Q: The target is BilS, a flavodoxin family protein from Massilicoli timonensis. Its site spans several loops and the neighbouring strands and helices, and the binder is a helical minibinder of 83 residues.

Target sequence: MIVYASKSGNTKQLADALEKEMLVRSIPTAEISEEEIASCLSFLIGYWVNQGNCDEETKKLLTKLHGKQIFLFGTLGAKDSGNYYDAVKQRVEALLGDNELIGHYLCQGKIRPEVIERYRVMAKQKPDDEHLQMQLENYEAGITHPDQNDIQLLLEAYRCMKSKLHAPKR

Starting binder: SERERKLERLEEIFEIIKRLYEKSRAMVDRGERGEEYKRVVERLKDYFEEFVAVEAQLPEEDTEYLEGEFYEMADDVMFGSND

What kind of evidence is there for how they fit together?

A: Every structure and outcome here is computed, and none is measured. Each variant is compared with the parent, the best design up to that point.

Q: What happens with tyrosine in place of Asp83, at the tip of the binder's tail?

A: It is predicted to be neutral, so the parent stays. Aspartate lies against target Lys7 and Trp48 and hydrogen-bonds to Ser8, while tyrosine only grazes them. Those aspartate contacts appear dispensable.

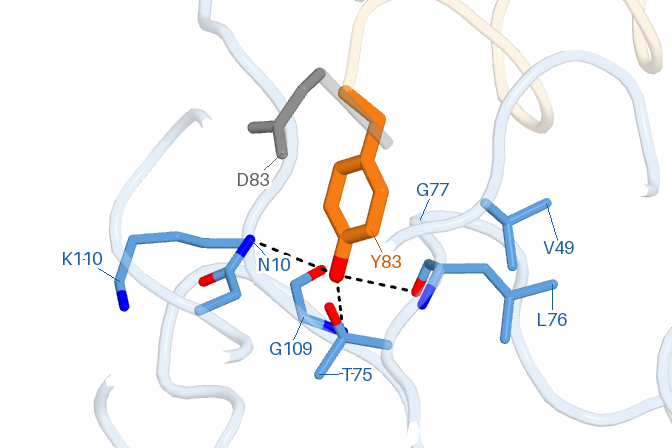
Tyrosine (orange) in place of Asp83 (gray), with target residues in blue, including Asn10, Val49 and Leu76. The close-ups each come from a single predicted structure, whose polar contacts are dashed; only those that persist from model to model count as bonds in the text.

Q: And leucine in place of Ala53, in the binder's second helix?

A: The variant ranks about level and is not kept. Alanine hardly reaches target Gln125, whereas leucine rests against it and adds a backbone hydrogen bond, with no evident benefit.

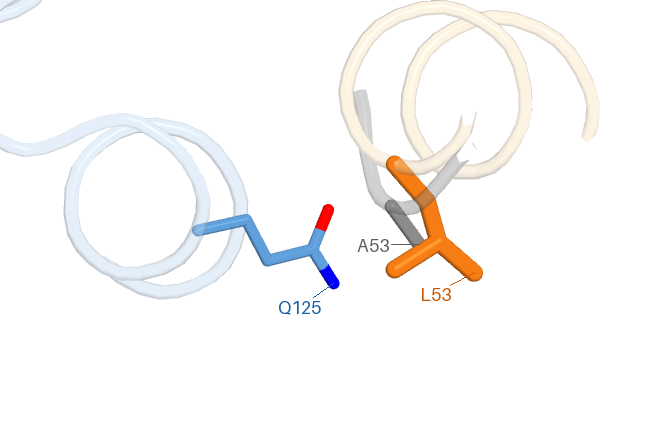
Leucine in place of Ala53, beside target Gln125.

Q: What about tyrosine in place of Arg33, in the loop after the first helix?

A: Predicted affinity increases, and this becomes the parent. Arginine touches target Asn50 but puts its positive charge near target Lys7. Tyrosine keeps the Asn50 contact, lies against target Asp55 and Glu56, and hydrogen-bonds to the backbone of Cys54. Both the relief of repulsion and the closer fit may help.

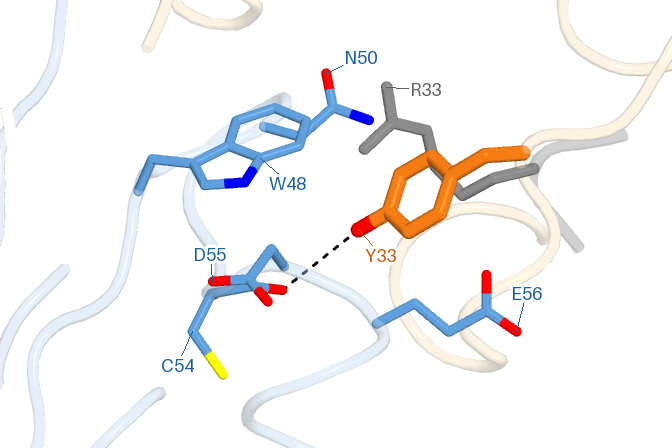
Tyrosine in place of Arg33, with target Asn50, Cys54, Asp55 and Glu56.

Q: How does methionine in place of Phe79, in the third helix, fare?

A: It ranks higher and is carried forward. Phenylalanine sits among target Ile111, Val115, Tyr119 and Tyr139, its backbone bonded to Ala78. Methionine keeps that bond, adds another to the backbone of target Gly77, and nestles against Ala78, Ile111, Tyr119 and Gln135. A flexible side chain plausibly fits this largely hydrophobic pocket better than a rigid ring.

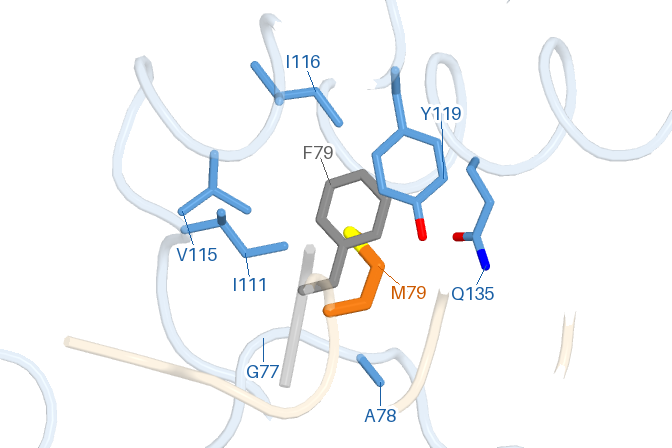
Methionine in place of Phe79, with target Gly77, Ala78, Ile111 and Tyr119.

Q: Suppose a variant has histidine in place of Tyr21, valine in place of Asp75, phenylalanine in place of Val77 and serine in place of Met79?

A: It ranks far lower and is dropped. No reliable binding pose emerges, so only the parent offers clues. There, binder Asp75 hydrogen-bonds to target Tyr119, His131 and Gln135, which valine's side chain cannot do. Binder Met79 fills its pocket, Val77 touches target Gln51, and binder Tyr21 just brushes that glutamine. The blame cannot be assigned to any one substitution.

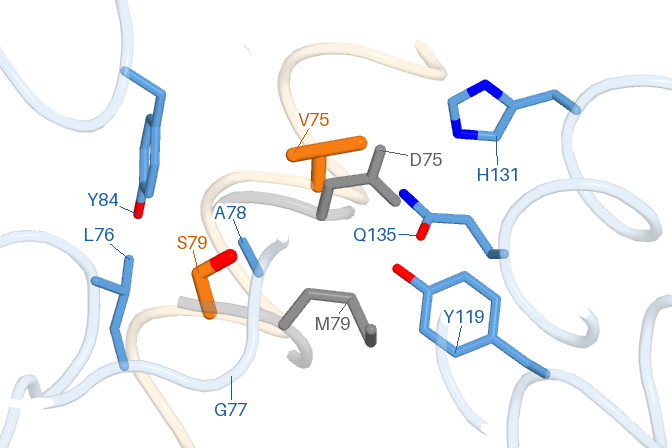
Serine in place of Met79 and valine in place of Asp75, laid onto the parent's pose, with target Ala78, Tyr119, His131 and Gln135.

Q: What does aspartate in place of Glu60, in the third helix, do?

A: Predicted affinity is essentially unchanged, and the parent stands. Glutamate has no stable target contact, while aspartate forms a salt bridge with target Lys126. Binder Glu55 and Glu67 already pair with that lysine, so another acid may add little.

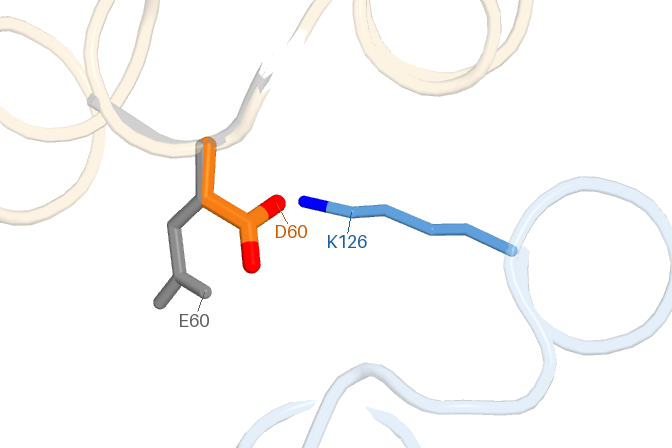
Aspartate in place of Glu60, with target Lys126.

Q: And proline in place of Glu35?

A: The ranking hardly moves, so it is not adopted. Neither residue steadily contacts the target. Proline often disrupts helices, but is probably tolerated this near the start of the second one.

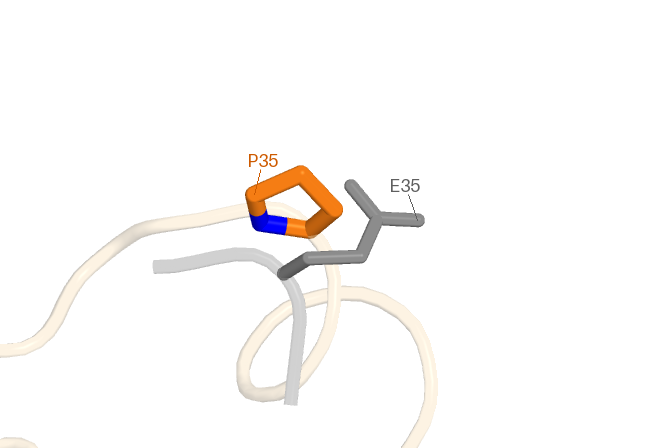
Proline in place of Glu35, with no target residue close enough to draw.

Q: What comes of leucine in place of Asn82, in the tail?

A: The prediction is neutral, and asparagine stays. Leucine gives up a hydrogen bond to target Asn10 for packing against Asn10, Trp48, Thr75, Leu76, Gly77, Gly109 and Ile111, plus a backbone bond to target Val49. The broader contact does not translate into a gain.

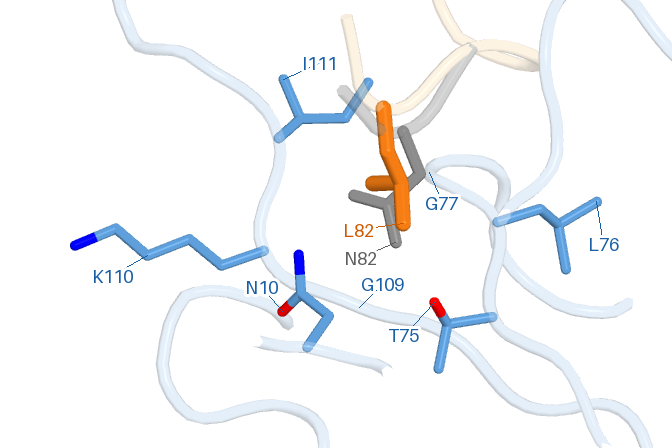
Leucine in place of Asn82, with target Asn10, Thr75, Leu76 and Ile111.

Q: How about tyrosine in place of Met79?

A: That is predicted to be deleterious, so methionine remains. Tyrosine still reaches target Ile111 and Tyr119 and hydrogen-bonds to the backbone of Gln135, but the backbone bonds to target Gly77 and Ala78 disappear. As with phenylalanine, a bulky ring may keep the binder's main chain from settling in.

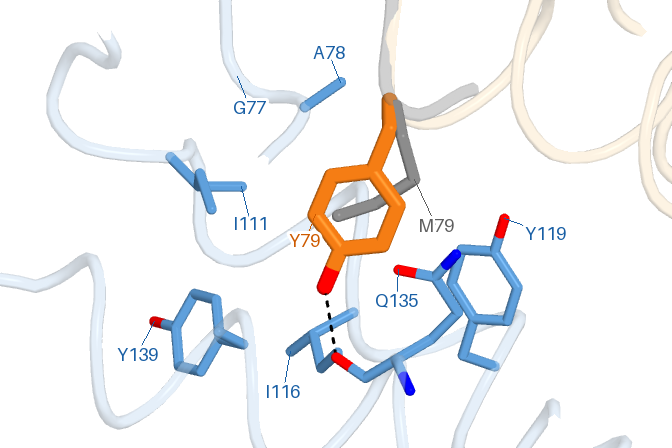
Tyrosine in place of Met79, with target Gly77, Ala78, Tyr119 and Gln135.

Q: And isoleucine in place of Val52, in the second helix?

A: It ranks alongside the parent, which is retained. Both side chains touch target Met122, and isoleucine also reaches Leu132. Small losses elsewhere, including the backbone bond from binder Met79 to target Gly77, may offset that.

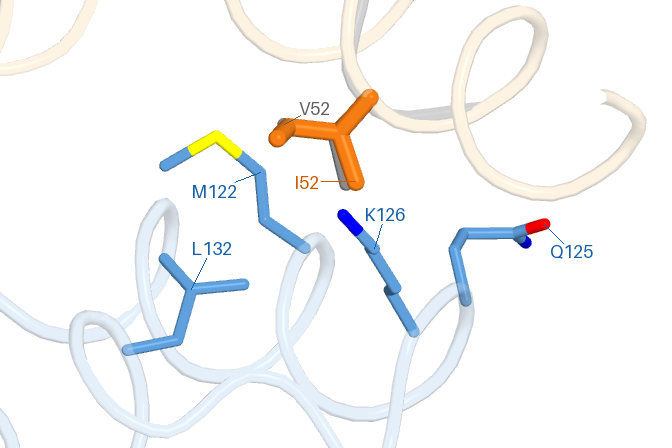
Isoleucine in place of Val52, with target Met122 and Leu132.

Q: What is the effect of threonine in place of Met79?

A: It is predicted to be neutral and is not taken up. Threonine loses contact with target Ile111 and Gln135, yet still meets Ala78 and Tyr119 and preserves the backbone bonds to Gly77 and Ala78. This suggests that backbone pairing matters more here than filling the pocket.

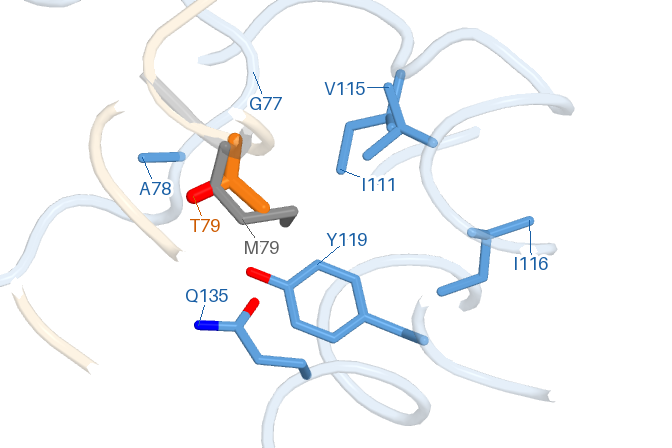
Threonine in place of Met79, with target Gly77, Ala78 and Tyr119.

Q: And serine in place of Val77, on the same helix?

A: Predicted affinity decreases sharply, and valine is kept. Valine leans on target Gln51, whereas the serine variant cannot be placed on the target with confidence. A small polar side chain may sacrifice that packing or unsettle the helix.

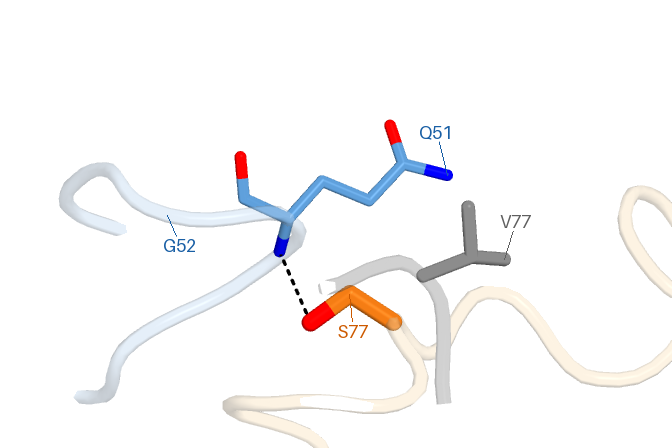
Serine in place of Val77, with target Gln51 and Gly52.

Q: What about combining aspartate in place of Glu42, leucine in place of Asp75, valine in place of Asp76 and glutamine in place of Val77?

A: The combination is predicted to be strongly deleterious and is discarded. Its pose is uncertain. In the parent, Glu42 forms a salt bridge with target Arg118, Asp75 anchors a polar network, Asp76 hydrogen-bonds to target Tyr84, and Val77 meets target Gln51. Disturbing any of these could contribute.

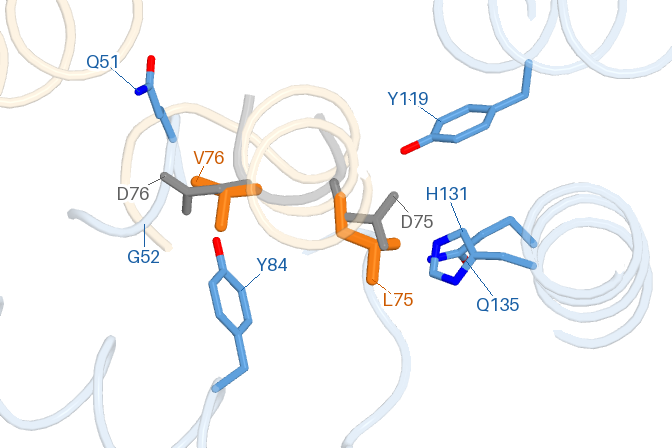
Leucine in place of Asp75 and valine in place of Asp76, laid onto the parent's pose, with target Gln51, Tyr84, Tyr119 and His131.

Q: What about combining leucine in place of Tyr47, alanine in place of Glu55, aspartate in place of Glu60 and asparagine in place of Asp83?

A: This variant ranks higher and becomes the parent. Binder position 47 has no steady target contact either way, and Asp60 only skims target Lys126. Alanine at 55 gives up a salt bridge to that lysine but removes a negative charge near target Asp129. Binder Asn83 keeps the contacts with target Lys7, Ser8 and Trp48 and adds hydrogen bonds to Ser8 and Arg112. Binder Gly80 also gains backbone bonds to target Gln51 and Gly52. Asp60 alone is neutral, and none of the other substitutions is isolated, so the credit belongs to the set.

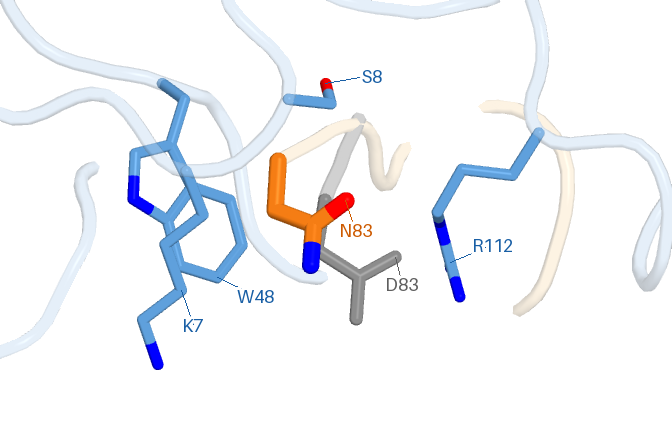
Asparagine in place of Asp83, with target Lys7, Ser8, Trp48 and Arg112.

Q: How does asparagine in place of Asp75, in the third helix, compare?

A: It ranks lower, so aspartate stays. Asparagine keeps the hydrogen bond to target Tyr119, loses the one to His131, and merely touches Gln135. The network seems to need a carboxylate, which accepts hydrogen bonds through both oxygens.

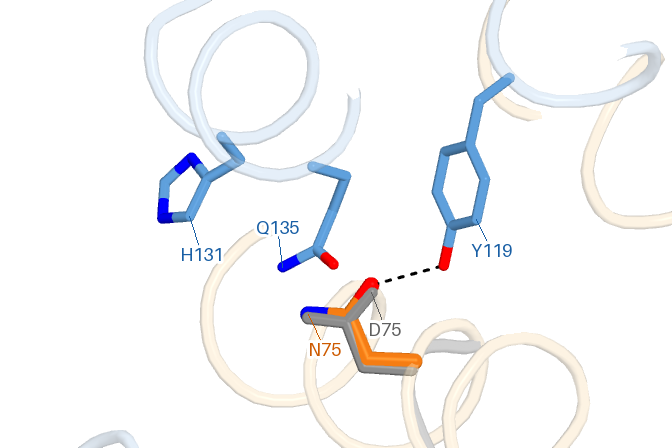
Asparagine in place of Asp75, with target Tyr119, His131 and Gln135.

Q: And glutamate in place of its neighbour, Asp76?

A: Predicted affinity decreases greatly, and the parent is unchanged. Like aspartate, glutamate touches target Gln51 and hydrogen-bonds to Tyr84. It also bonds to the backbone of target Gly52, while binder Gly80 loses its own bond there. The longer side chain may compete with that pairing, though the contacts do not fully explain so large a drop.

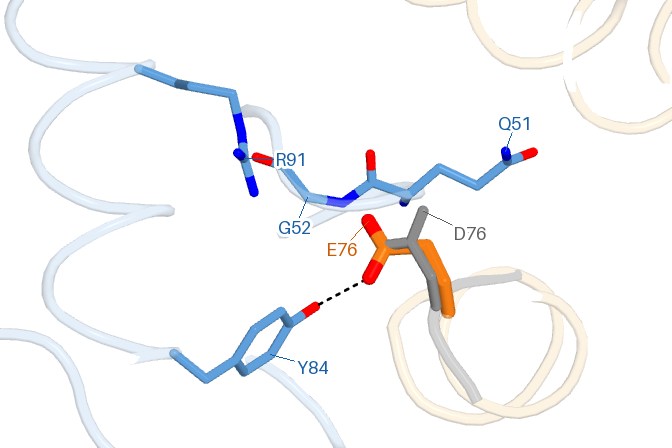
Glutamate in place of Asp76, with target Gln51, Gly52 and Tyr84.

Q: What happens with glutamate in place of Tyr37, in the second helix?

A: The substitution is predicted to be deleterious and is left out. Tyrosine hydrogen-bonds to target Asn50 and Gln51, while glutamate makes no lasting contact, perhaps because it lacks the ring's reach and rigidity.

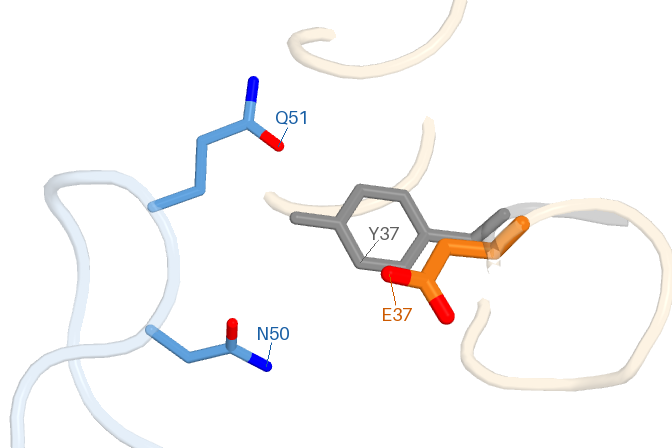
Glutamate in place of Tyr37, with target Asn50 and Gln51.

Q: Which design is best overall?

A: The one carrying Tyr33, Leu47, Ala55, Asp60, Met79 and Asn83. It ranks far higher than the start, and its interface is predicted with confidence.

Its sequence is: SERERKLERLEEIFEIIKRLYEKSRAMVDRGEYGEEYKRVVERLKDLFEEFVAVAAQLPDEDTEYLEGEFYEMADDVMMGSNN

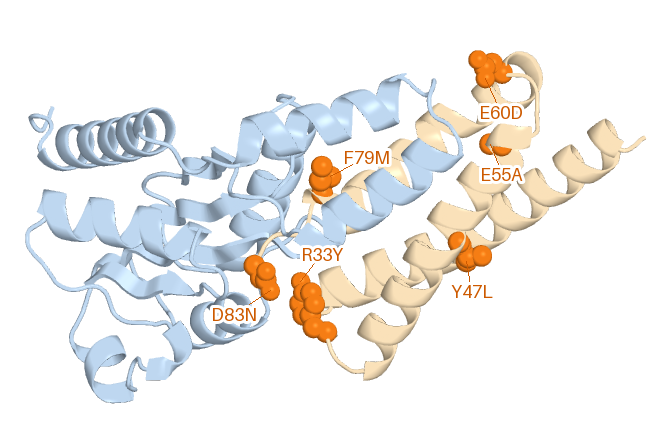
The whole final complex, with the target pale blue, the binder pale orange and side chains that differ from the start as orange spheres.

Q: So what does this target want from a binder?

A: The predictions favor an interface centred on the end of the binder's third helix. That means aspartate at 75 for target Tyr119, His131 and Gln135, a short acid at 76 for target Tyr84, and nonpolar valine at 77 against target Gln51. At 79, methionine or threonine allows backbone pairing with target Gly77 and Ala78.

Around this core, they favor tyrosines at binder positions 33 and 37 beside target Asn50. The best design also offers acids at 42, 46 and 49 to target Arg118, while positions 52, 53, 60, 82 and 83 tolerate some change.

The changes to avoid are aromatic rings at 79, serine at 77, glutamate at 37, and even conservative substitutions that neutralize Asp75 or lengthen Asp76.